# A nanobody against a bacterial HEPN domain protein

Target, a HEPN domain-containing protein from Alphaproteobacteria: MPSVARFKSNDLFKGGENFHLNACVGNNGGPYDEMDYGAGFFRAGQIIVDGAKSRQGPVDILVYPATFSFRHGIELYFKFLFKALIKYNNSGREYKKSHSIDRYWVEIKEEICALSAEEFDVSELDDVDAIIRDFVEIDPTGQVFRYPEDLRGNAHLTELALINVEVLGDAMLQLHQRLEHWCYWILELTQRRAEADEAVSG

Starting nanobody: EVQLVESGGGLVQAGGSLRLSCAASGSISKILTMGWYRQAPGKQRVVVASIDNDGDTDYSNSVKGRFTISRDNAKNTVYLQMNSLKPEDTAVYYCWLVDTNFKLYWGQGTQVTVSS

Predicted starting complex, target first:
């Protein structure tokens, strides 16, 4: 096993004596991609919702980091999925890191529509359409659950009174499972294509 | 409810130009993105170009520099100016759009044939 001694550390970011809590990061066991990070943010959101449901903190405070975590998880999964799709389709498109989640969702749908019905059932997109529409309506900029006001000093969420974190958490659980399945399915399709190409040349 | 009407396809010699257009009509929610796909015989459909409601464009590398997408928001119409056409551009070209509910609409397709 390679030694971790060749990696940087400092007083805050270092290994500790409780080895069960030493997380491997960066190139140690990596690379860790957007799906790895996205799974972490979805799980963080669920942990926060579970904490609110078991009264481990006030729901009025916990809703902001929970929703932020879920939204960031969606963005990371979308980035992974779009890159996997353009690779599988060999579409020759540029992946742009600065797109909003609604633009990524459009780009993902564009690439899925290049797939055959045997490769992907497009009816599976409808539930995600609804979720992304609802997110974009409330948080078009990705700032609404991070800051109480925008850069001009205007308050966020002035027309929304309630978010039920159980409703949100249930929807996000289903979305996470679907995005993860899609990501692994596109990777599987890519592997099958590679194996078919080798069989023809071999 | 939403209808896409394509025009401008046809036969052209290599090096020539065509301009495709596609008008959207019906009960249209606000449009996010319009664009063009193409499908050559025996090939997978691929995205050619797209343009969002802010005018931000995206092109496949195979057409970048030769094709120009534009839209007229007042007419809900998208255009594809195709210059320096090559035989490998031969395909059925499909117009599409996505609205603010993320519903995708397709046109019937128009044939573009580039002779060598």
């Amino acid at each position: 096993m390679p030694s971790v001694a060749r990696f940087k550390s400092n007083d805050l970011f270092k290994g500790g004596e409780n080895f069960h809590l030493n997380a491997c990061v960066g190139n140690n066991g990596g690379p860790y991609d957007e799906m790895d990070y996205g799974a972490g943010f979805f799980r963080a959101g669920q942990i926060i919702v579970d904490g609110a449901k078991s009264r481990q903190g006030p729901v009025d405070i916990l809703v902001y980091p929970a929703t932020f975590s879920f939204r960031h998880g969606i963005e990371l999964y979308f980035k992974f999925l779009f890159k996997a799709l353009i690779k599988y389709n060999n579409s020759g498109r540029e992946y742009k890191k600065s797109h909003s989640i609604d633009r990524y969702w459009v780009e993902i749908k564009e690439e899925i529509c290049a797939l055959s019905a045997e490769e992907f059932d497009v009816s599976e997109l409808d539930d995600v359409d609804a979720i992304i529409r609802d997110f974009v309506e409330i948080d078009p900029t990705g700032q609404v659950f991070r800051y109480p006001e925008d850069l001009r000093g205007n308050a966020h969420l002035t027309e929304l009174a309630l978010i039920n974190v159980e409703v949100l958490g249930d929807a996000m659980l289903q979305l996470h499972q679907r995005l993860e399945h899609w990501c692994y399915w596109i990777l599987e399709l890519t592997q099958r294509r590679a194996e078919a190409d080798e069989a023809v040349s071999g | 409810e939403v209808q896409l009407v394509e025009s401008g396809g046809g036969l052209v010699q290599a090096g020539g130009s065509l301009r495709l257009s596609c008008a959207a009509s019906g009960s249209i929610s606000k449009i996010l993105t319009m664009g063009w796909y193409r499908q050559a015989p025996g090939k997978q459909r691929v995205v050619v170009a797209s343009i969002d409601n802010d005018g931000d464009t995206d092109y496949s590398n195979s057409v970048k520099g030769r094709f120009t997408i534009s839209r007229d928001n007042a007419k809900n119409t998208v255009y594809l100016q195709m210059n320096s056409l090559k035989p490998e551009d031969t395909a059925v070209y499909y117009c599409w759009l996505v609205d603010t509910n993320f519903k995708l609409y397709w046109g019937q397709g128009t044939q573009v044939t580039v002779s060598s």

The site centres on a helical stretch of the target from Asp102 to Ala114, flanked by a loop bearing Arg93 and Lys96 and by helical residues Asp129, Ile132 and Arg133. Both the nanobody's CDR loops and its framework make contact. Numbering is sequential along each chain and follows no antibody scheme.

Every structure and binding outcome here is computed, not measured. Each variant is built on and compared with the reference, the best design so far.

## CDR2 and its neighbours

The first variant is Ser50Gly, in CDR2, where the serine grazes target Arg93, Arg103 and Glu110. The swap is predicted to weaken binding. Glycine makes no steady contact, so even the serine's light touch may be useful in this setting.

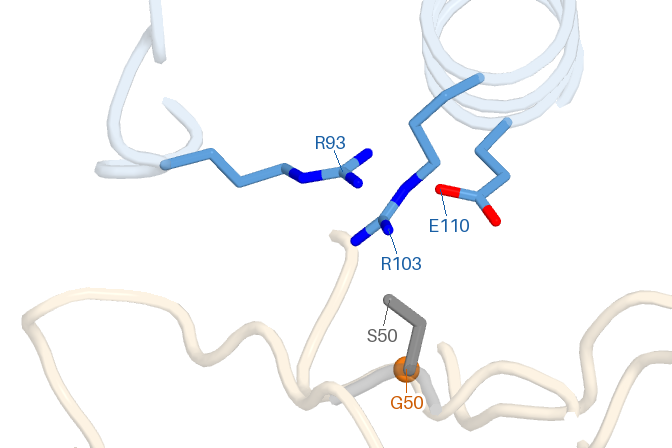
Ser50Gly near target Arg93, Arg103 and Glu110, with the old side chain gray, the new one orange and target residues blue. Dashes in these pictures mark polar contacts in a single prediction; a bond that most other predictions lack is treated as absent in the text.

Asp58Glu lengthens a CDR2 acid that forms a salt bridge with target Arg93 and lies near the like-charged Glu107. Predicted binding weakens. The glutamate pairs with target Lys96 and Arg103 instead and remains near Glu107; its new partners apparently do not make up for Arg93.

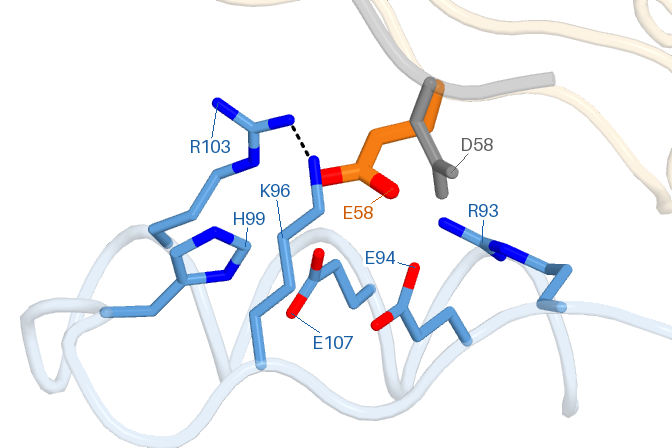
Asp58Glu with target Arg93, Lys96, Arg103 and Glu107.

Leu32Ile/Asp56Tyr changes a CDR1 leucine that brushes target Val106 and a CDR2 aspartate that brushes Lys96 and His99. The pair is predicted to weaken binding. Isoleucine stays marginal, tyrosine finds no steady partner, and binder Tyr37 loses its hold on target Glu110. Neither swap can be blamed alone.

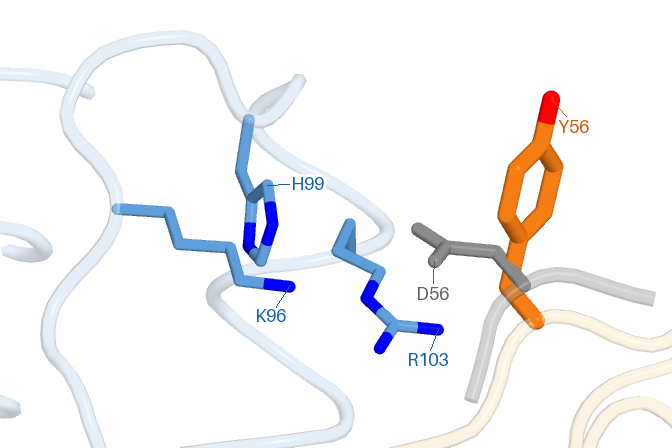
Asp56Tyr with target Lys96, His99 and Arg103.

Asp54Glu/Lys103Pro alters residues in CDR2 and CDR3, neither in steady contact with the target. Predicted binding falls sharply, and no reliable bound arrangement emerges. Proline might distort the CDR3 backbone, but its effect is not isolated.

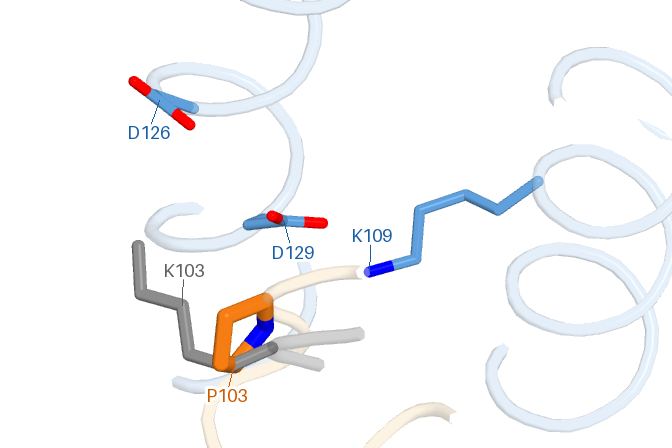
Lys103Pro with target Lys109, Asp126 and Asp129.

Asp56Ser removes the charge that lies beside target Lys96 and His99. It is predicted to weaken binding greatly. Serine makes no steady contact, binder Tyr37 again leaves target Glu110, and binder Gln44 loses its hydrogen bond to target Asn89. The acid may help position the nanobody along this basic patch.

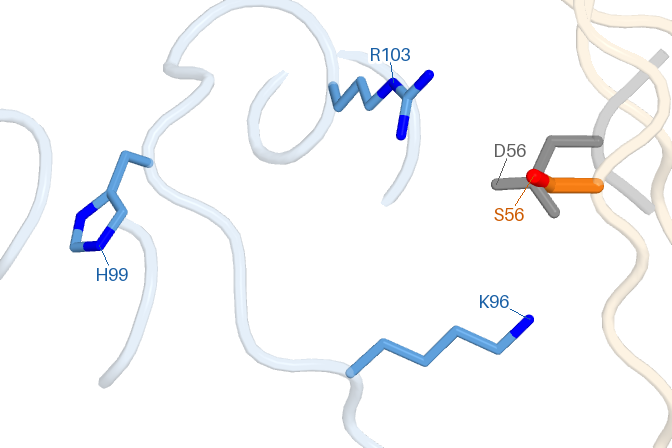
Asp56Ser with target Lys96, His99 and Arg103.

## CDR3 against the helices

Phe102Tyr adds a hydroxyl to a CDR3 ring lodged among target Asp102, Trp105, Val106, Asp129, Ile132 and Arg133, with a backbone hydrogen bond to Lys109. Weaker binding is predicted. Tyrosine keeps these contacts, so they do not explain the loss; the pocket may have little room for a hydroxyl.

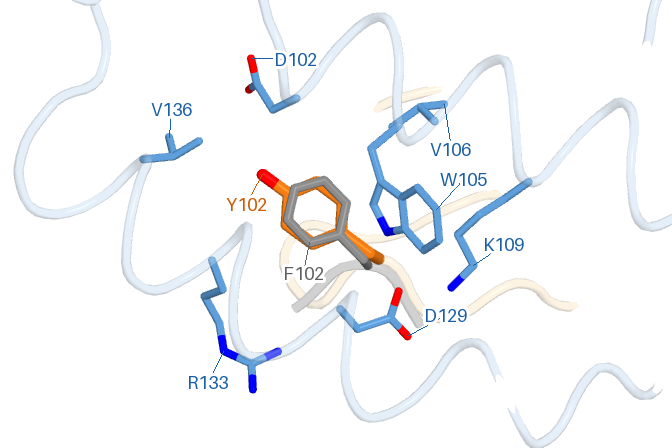
Phe102Tyr among target Trp105, Val106, Asp129 and Arg133.

In Leu104Met, the CDR3 residue being replaced only just reaches target Cys113. This swap is predicted to strengthen binding and becomes the reference. Methionine rests against both Glu110 and Cys113, while binder Thr33 gains a hydrogen bond to target Glu110 and binder Tyr37 meets target Ala114. The flexible, unbranched chain probably follows the helix surface better.

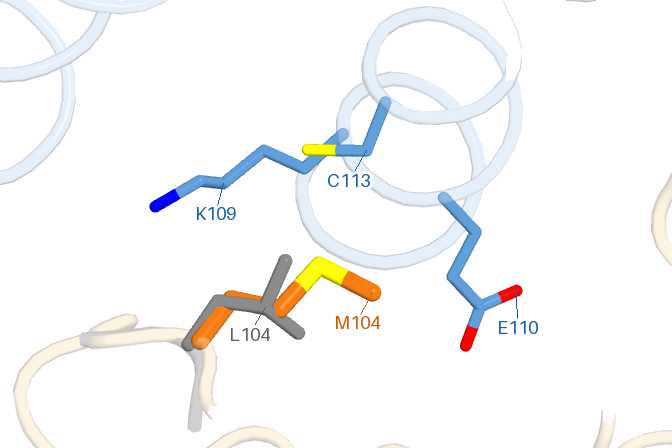
Leu104Met with target Lys109, Glu110 and Cys113.

Phe102Trp puts a larger ring into the pocket lined by target Trp105, Val106 and Ile132. Predicted binding is far weaker, and the complex cannot be modelled with confidence. Together with the tyrosine result, this suggests a pocket that phenylalanine already fills.

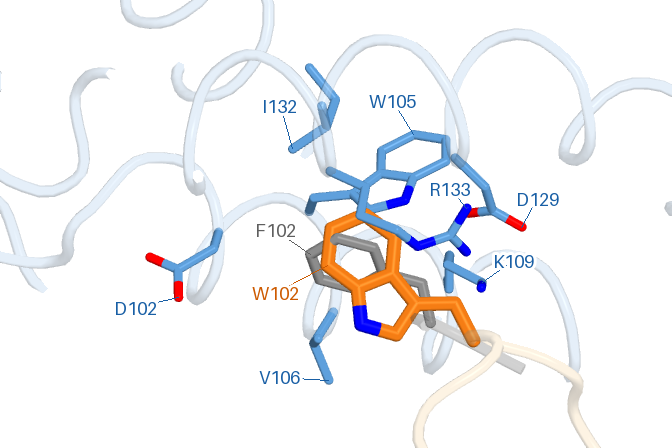
Phe102Trp among target Trp105, Val106, Ile132 and Arg133.

Thr100Ile/Met104Phe replaces a CDR3 threonine that skims target Arg133 and the methionine lying on Glu110 and Cys113. The variant is predicted to weaken binding. Isoleucine still only skims Arg133, and phenylalanine lies on Lys109 and Glu110 but leaves Cys113. Binder Thr33 also loses its hydrogen bond. A rigid ring may fit poorly, though the swaps are not separated.

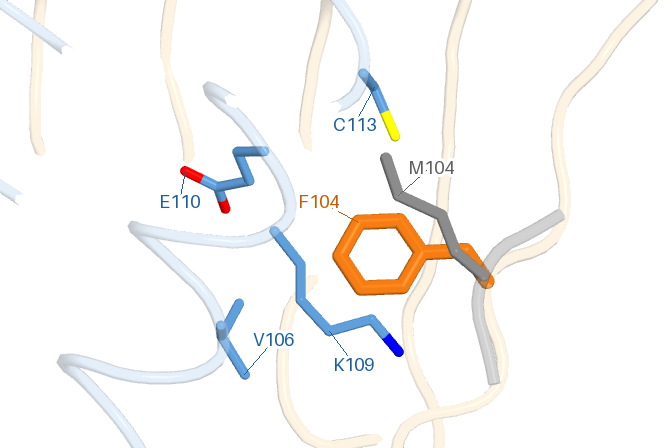
Met104Phe with target Lys109, Glu110 and Cys113.

## CDR1 and CDR2 near target Arg103

Leu32Pro returns to the CDR1 leucine at the edge of target Val106. Binding is predicted to weaken. Proline makes no steady contact, and its constrained backbone may displace neighbouring binder Thr33, whose hydrogen bond to target Glu110 disappears.

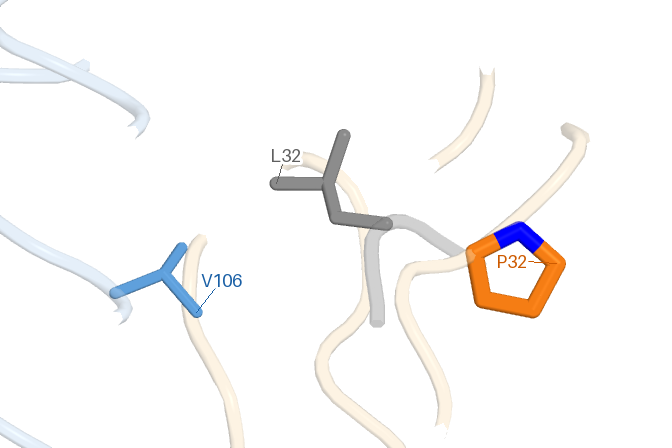
Leu32Pro beside target Val106.

Asp52Gly removes a CDR2 side chain that forms a salt bridge with target Arg103 in the reference. Predicted binding is essentially unchanged, and the swap is not kept. Glycine offers no replacement contact, so the bridge seems to add little, as is common for ion pairs that compete with water.

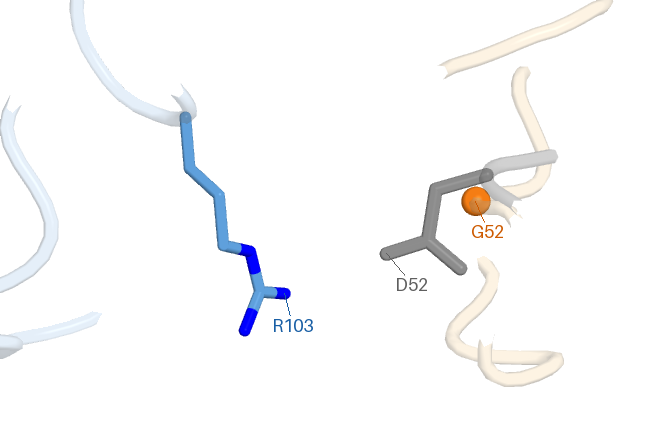
Asp52Gly beside target Arg103.

Ser50Tyr/Lys103Asn changes the serine close to target Arg93 and Glu110, and a CDR3 lysine that now grazes target Lys109. A large weakening is predicted. Tyrosine presses against target Arg93, Arg103 and Glu107 and hydrogen-bonds to the latter two, while asparagine has no steady partner. The ring may crowd the interface despite its new contacts, but it is not tested alone.

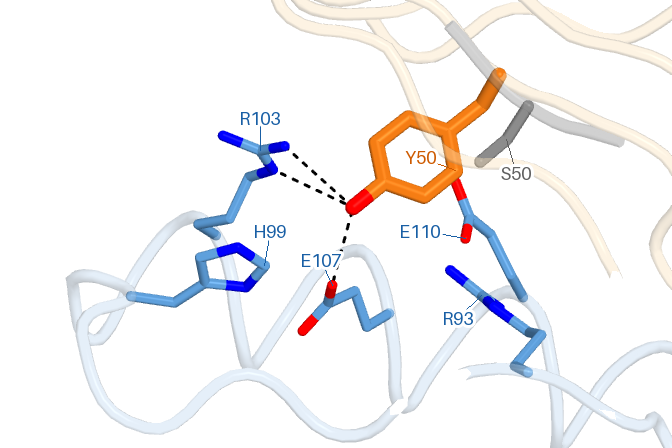
Ser50Tyr with target Arg93, Arg103, Glu107 and Glu110.

Leu32Phe places an aromatic ring where leucine barely reaches target Val106. It is predicted to strengthen binding and is carried forward. Phenylalanine covers target Asp102, Arg103 and Val106, although some binder backbone bonds to the target's loop are lost. The ring probably spans helix surface that leucine, isoleucine and proline cannot reach.

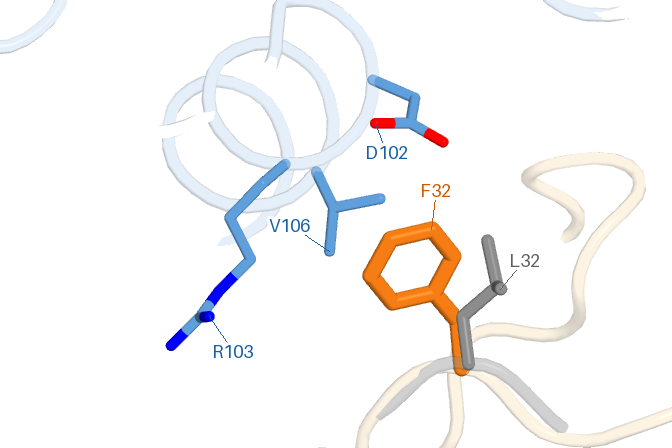
Leu32Phe with target Asp102, Arg103 and Val106.

## Around target Val106, Glu110 and Arg93

Val98Ile/Lys103Asn enlarges a CDR3 valine resting on target Val106 and replaces the lysine, here without steady contact. Stronger binding is predicted, and both swaps enter the reference. Isoleucine stays on Val106, and asparagine has no steady partner. Fuller packing or the removal of a positive charge near target Lys109 could each contribute. Since asparagine is tolerated here, tyrosine becomes the likelier cause of the Ser50Tyr/Lys103Asn result.

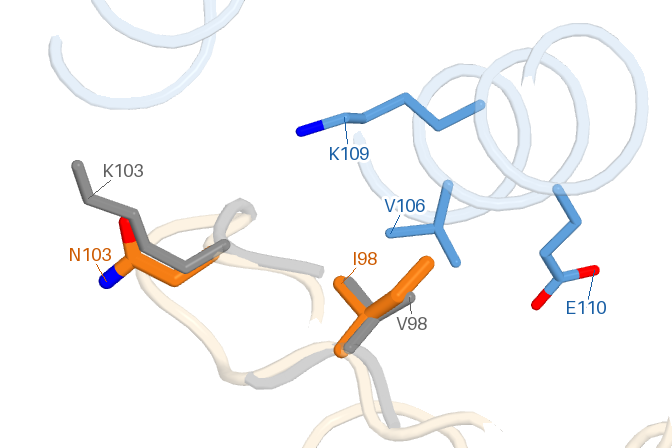
Val98Ile/Lys103Asn with target Val106, Lys109 and Glu110.

Ser50Asn modestly enlarges the serine, which by now hydrogen-bonds to target Glu110. The swap is predicted to weaken binding severely. Asparagine keeps that bond, but binder Thr33 loses its own to the same glutamate. Position 50 appears to have little spare room.

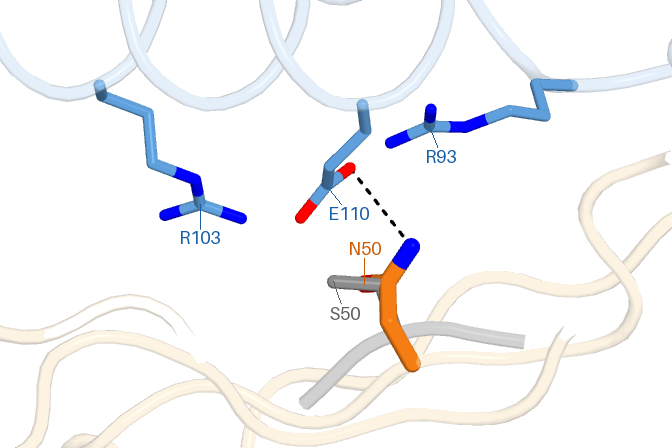
Ser50Asn with target Arg93, Arg103 and Glu110.

Ser50Gly/Asp58Thr removes both the hydroxyl bonded to target Glu110 and the acid paired with Arg93. Predicted binding holds about level, and the reference stands. Glycine has no steady contact, while threonine hydrogen-bonds to Arg93 and nestles against it. Relief of the repulsion from target Glu107 may offset part of what is lost.

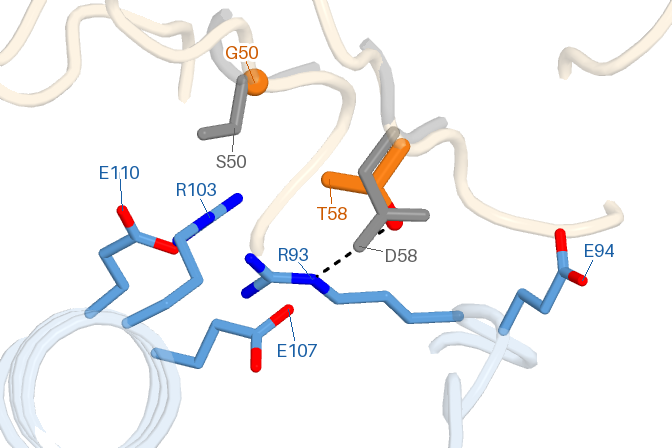
Ser50Gly/Asp58Thr with target Arg93, Glu107 and Glu110.

Asp58Thr alone replaces the acid that lies against and pairs with target Arg93, leaving binder Ser50 in place. This is predicted to weaken binding. Threonine hydrogen-bonds to Arg93 but does not pack against it. Glycine at 50, unfavorable earlier beside Asp58, thus seems to help beside Thr58, perhaps by giving Arg93 room to settle.

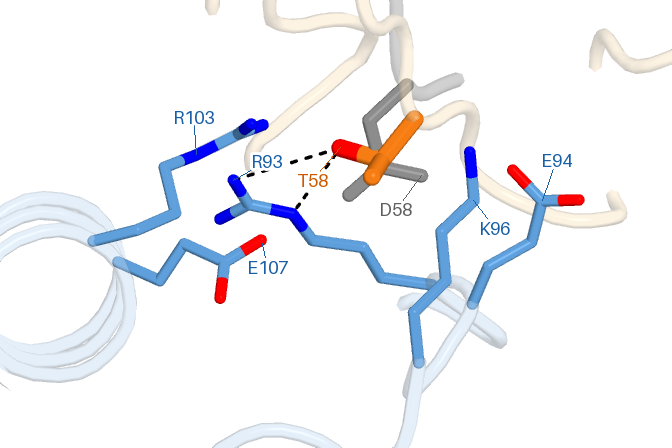
Asp58Thr with target Arg93, Lys96 and Glu107.

Trp96Arg replaces a ring at the base of CDR3 that lies on target Glu110. Much weaker binding is predicted. Arginine still lies against Glu110 but forms no salt bridge. The broad ring probably provides a shape, and support for CDR3, that an opposite charge cannot replace.

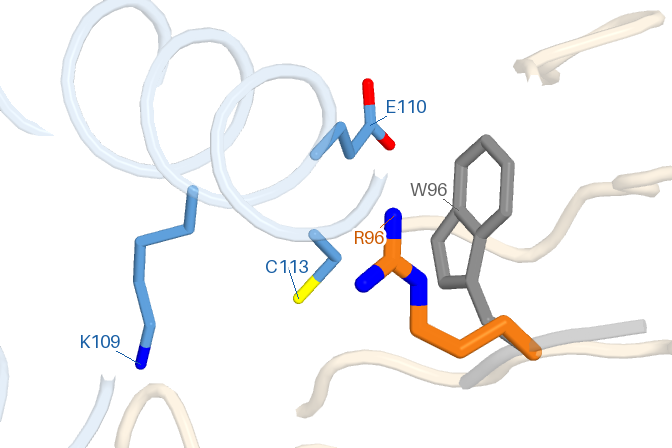
Trp96Arg with target Lys109, Glu110 and Cys113.

## The whole interface

The best design carries Leu32Phe/Val98Ile/Lys103Asn/Leu104Met. It is predicted to bind far more strongly than the starting nanobody, with a confidently modelled interface.

Final sequence: EVQLVESGGGLVQAGGSLRLSCAASGSISKIFTMGWYRQAPGKQRVVVASIDNDGDTDYSNSVKGRFTISRDNAKNTVYLQMNSLKPEDTAVYYCWLIDTNFNMYWGQGTQVTVSS

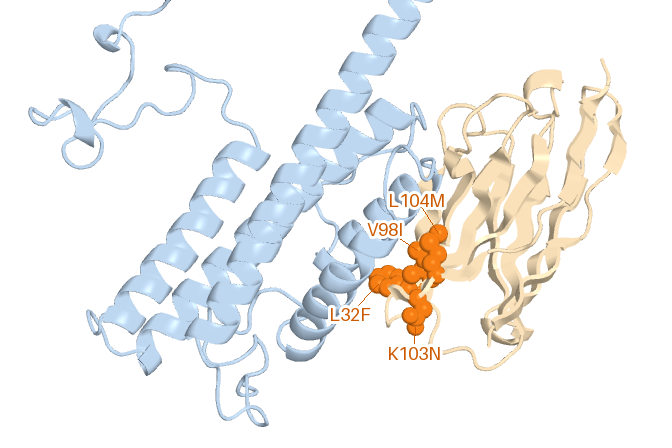
The final complex, with the target pale blue, the binder pale orange and side chains that differ from the start as orange spheres.

The predictions favor closely fitted nonpolar side chains along the target's central helix. Binder Phe102 occupies the pocket at target Trp105 and Ile132, Phe32 and Ile98 cover target Val106, Trp96 lies on target Glu110, and flexible Met104 meets target Cys113. Ile98 is supported only jointly with Asn103.

Small polar groups complete the fit, with binder Thr33 and Ser50 hydrogen-bonding to target Glu110. The framework, never varied here, adds bonds from Tyr37 to the backbone of target Glu110 and from Gln44 to target Asn89 and Arg193. Aspartates are favored at binder 56 and 58, which pair with target Arg103 and Arg93 in the final model, whereas Asp52 appears dispensable.

The predictions argue against larger rings at binder 102, anything bulkier than serine at 50, arginine at 96, loss of the acid at 56, and proline at 32 or possibly 103. On this target, they favor a snug fit over extra polar contacts.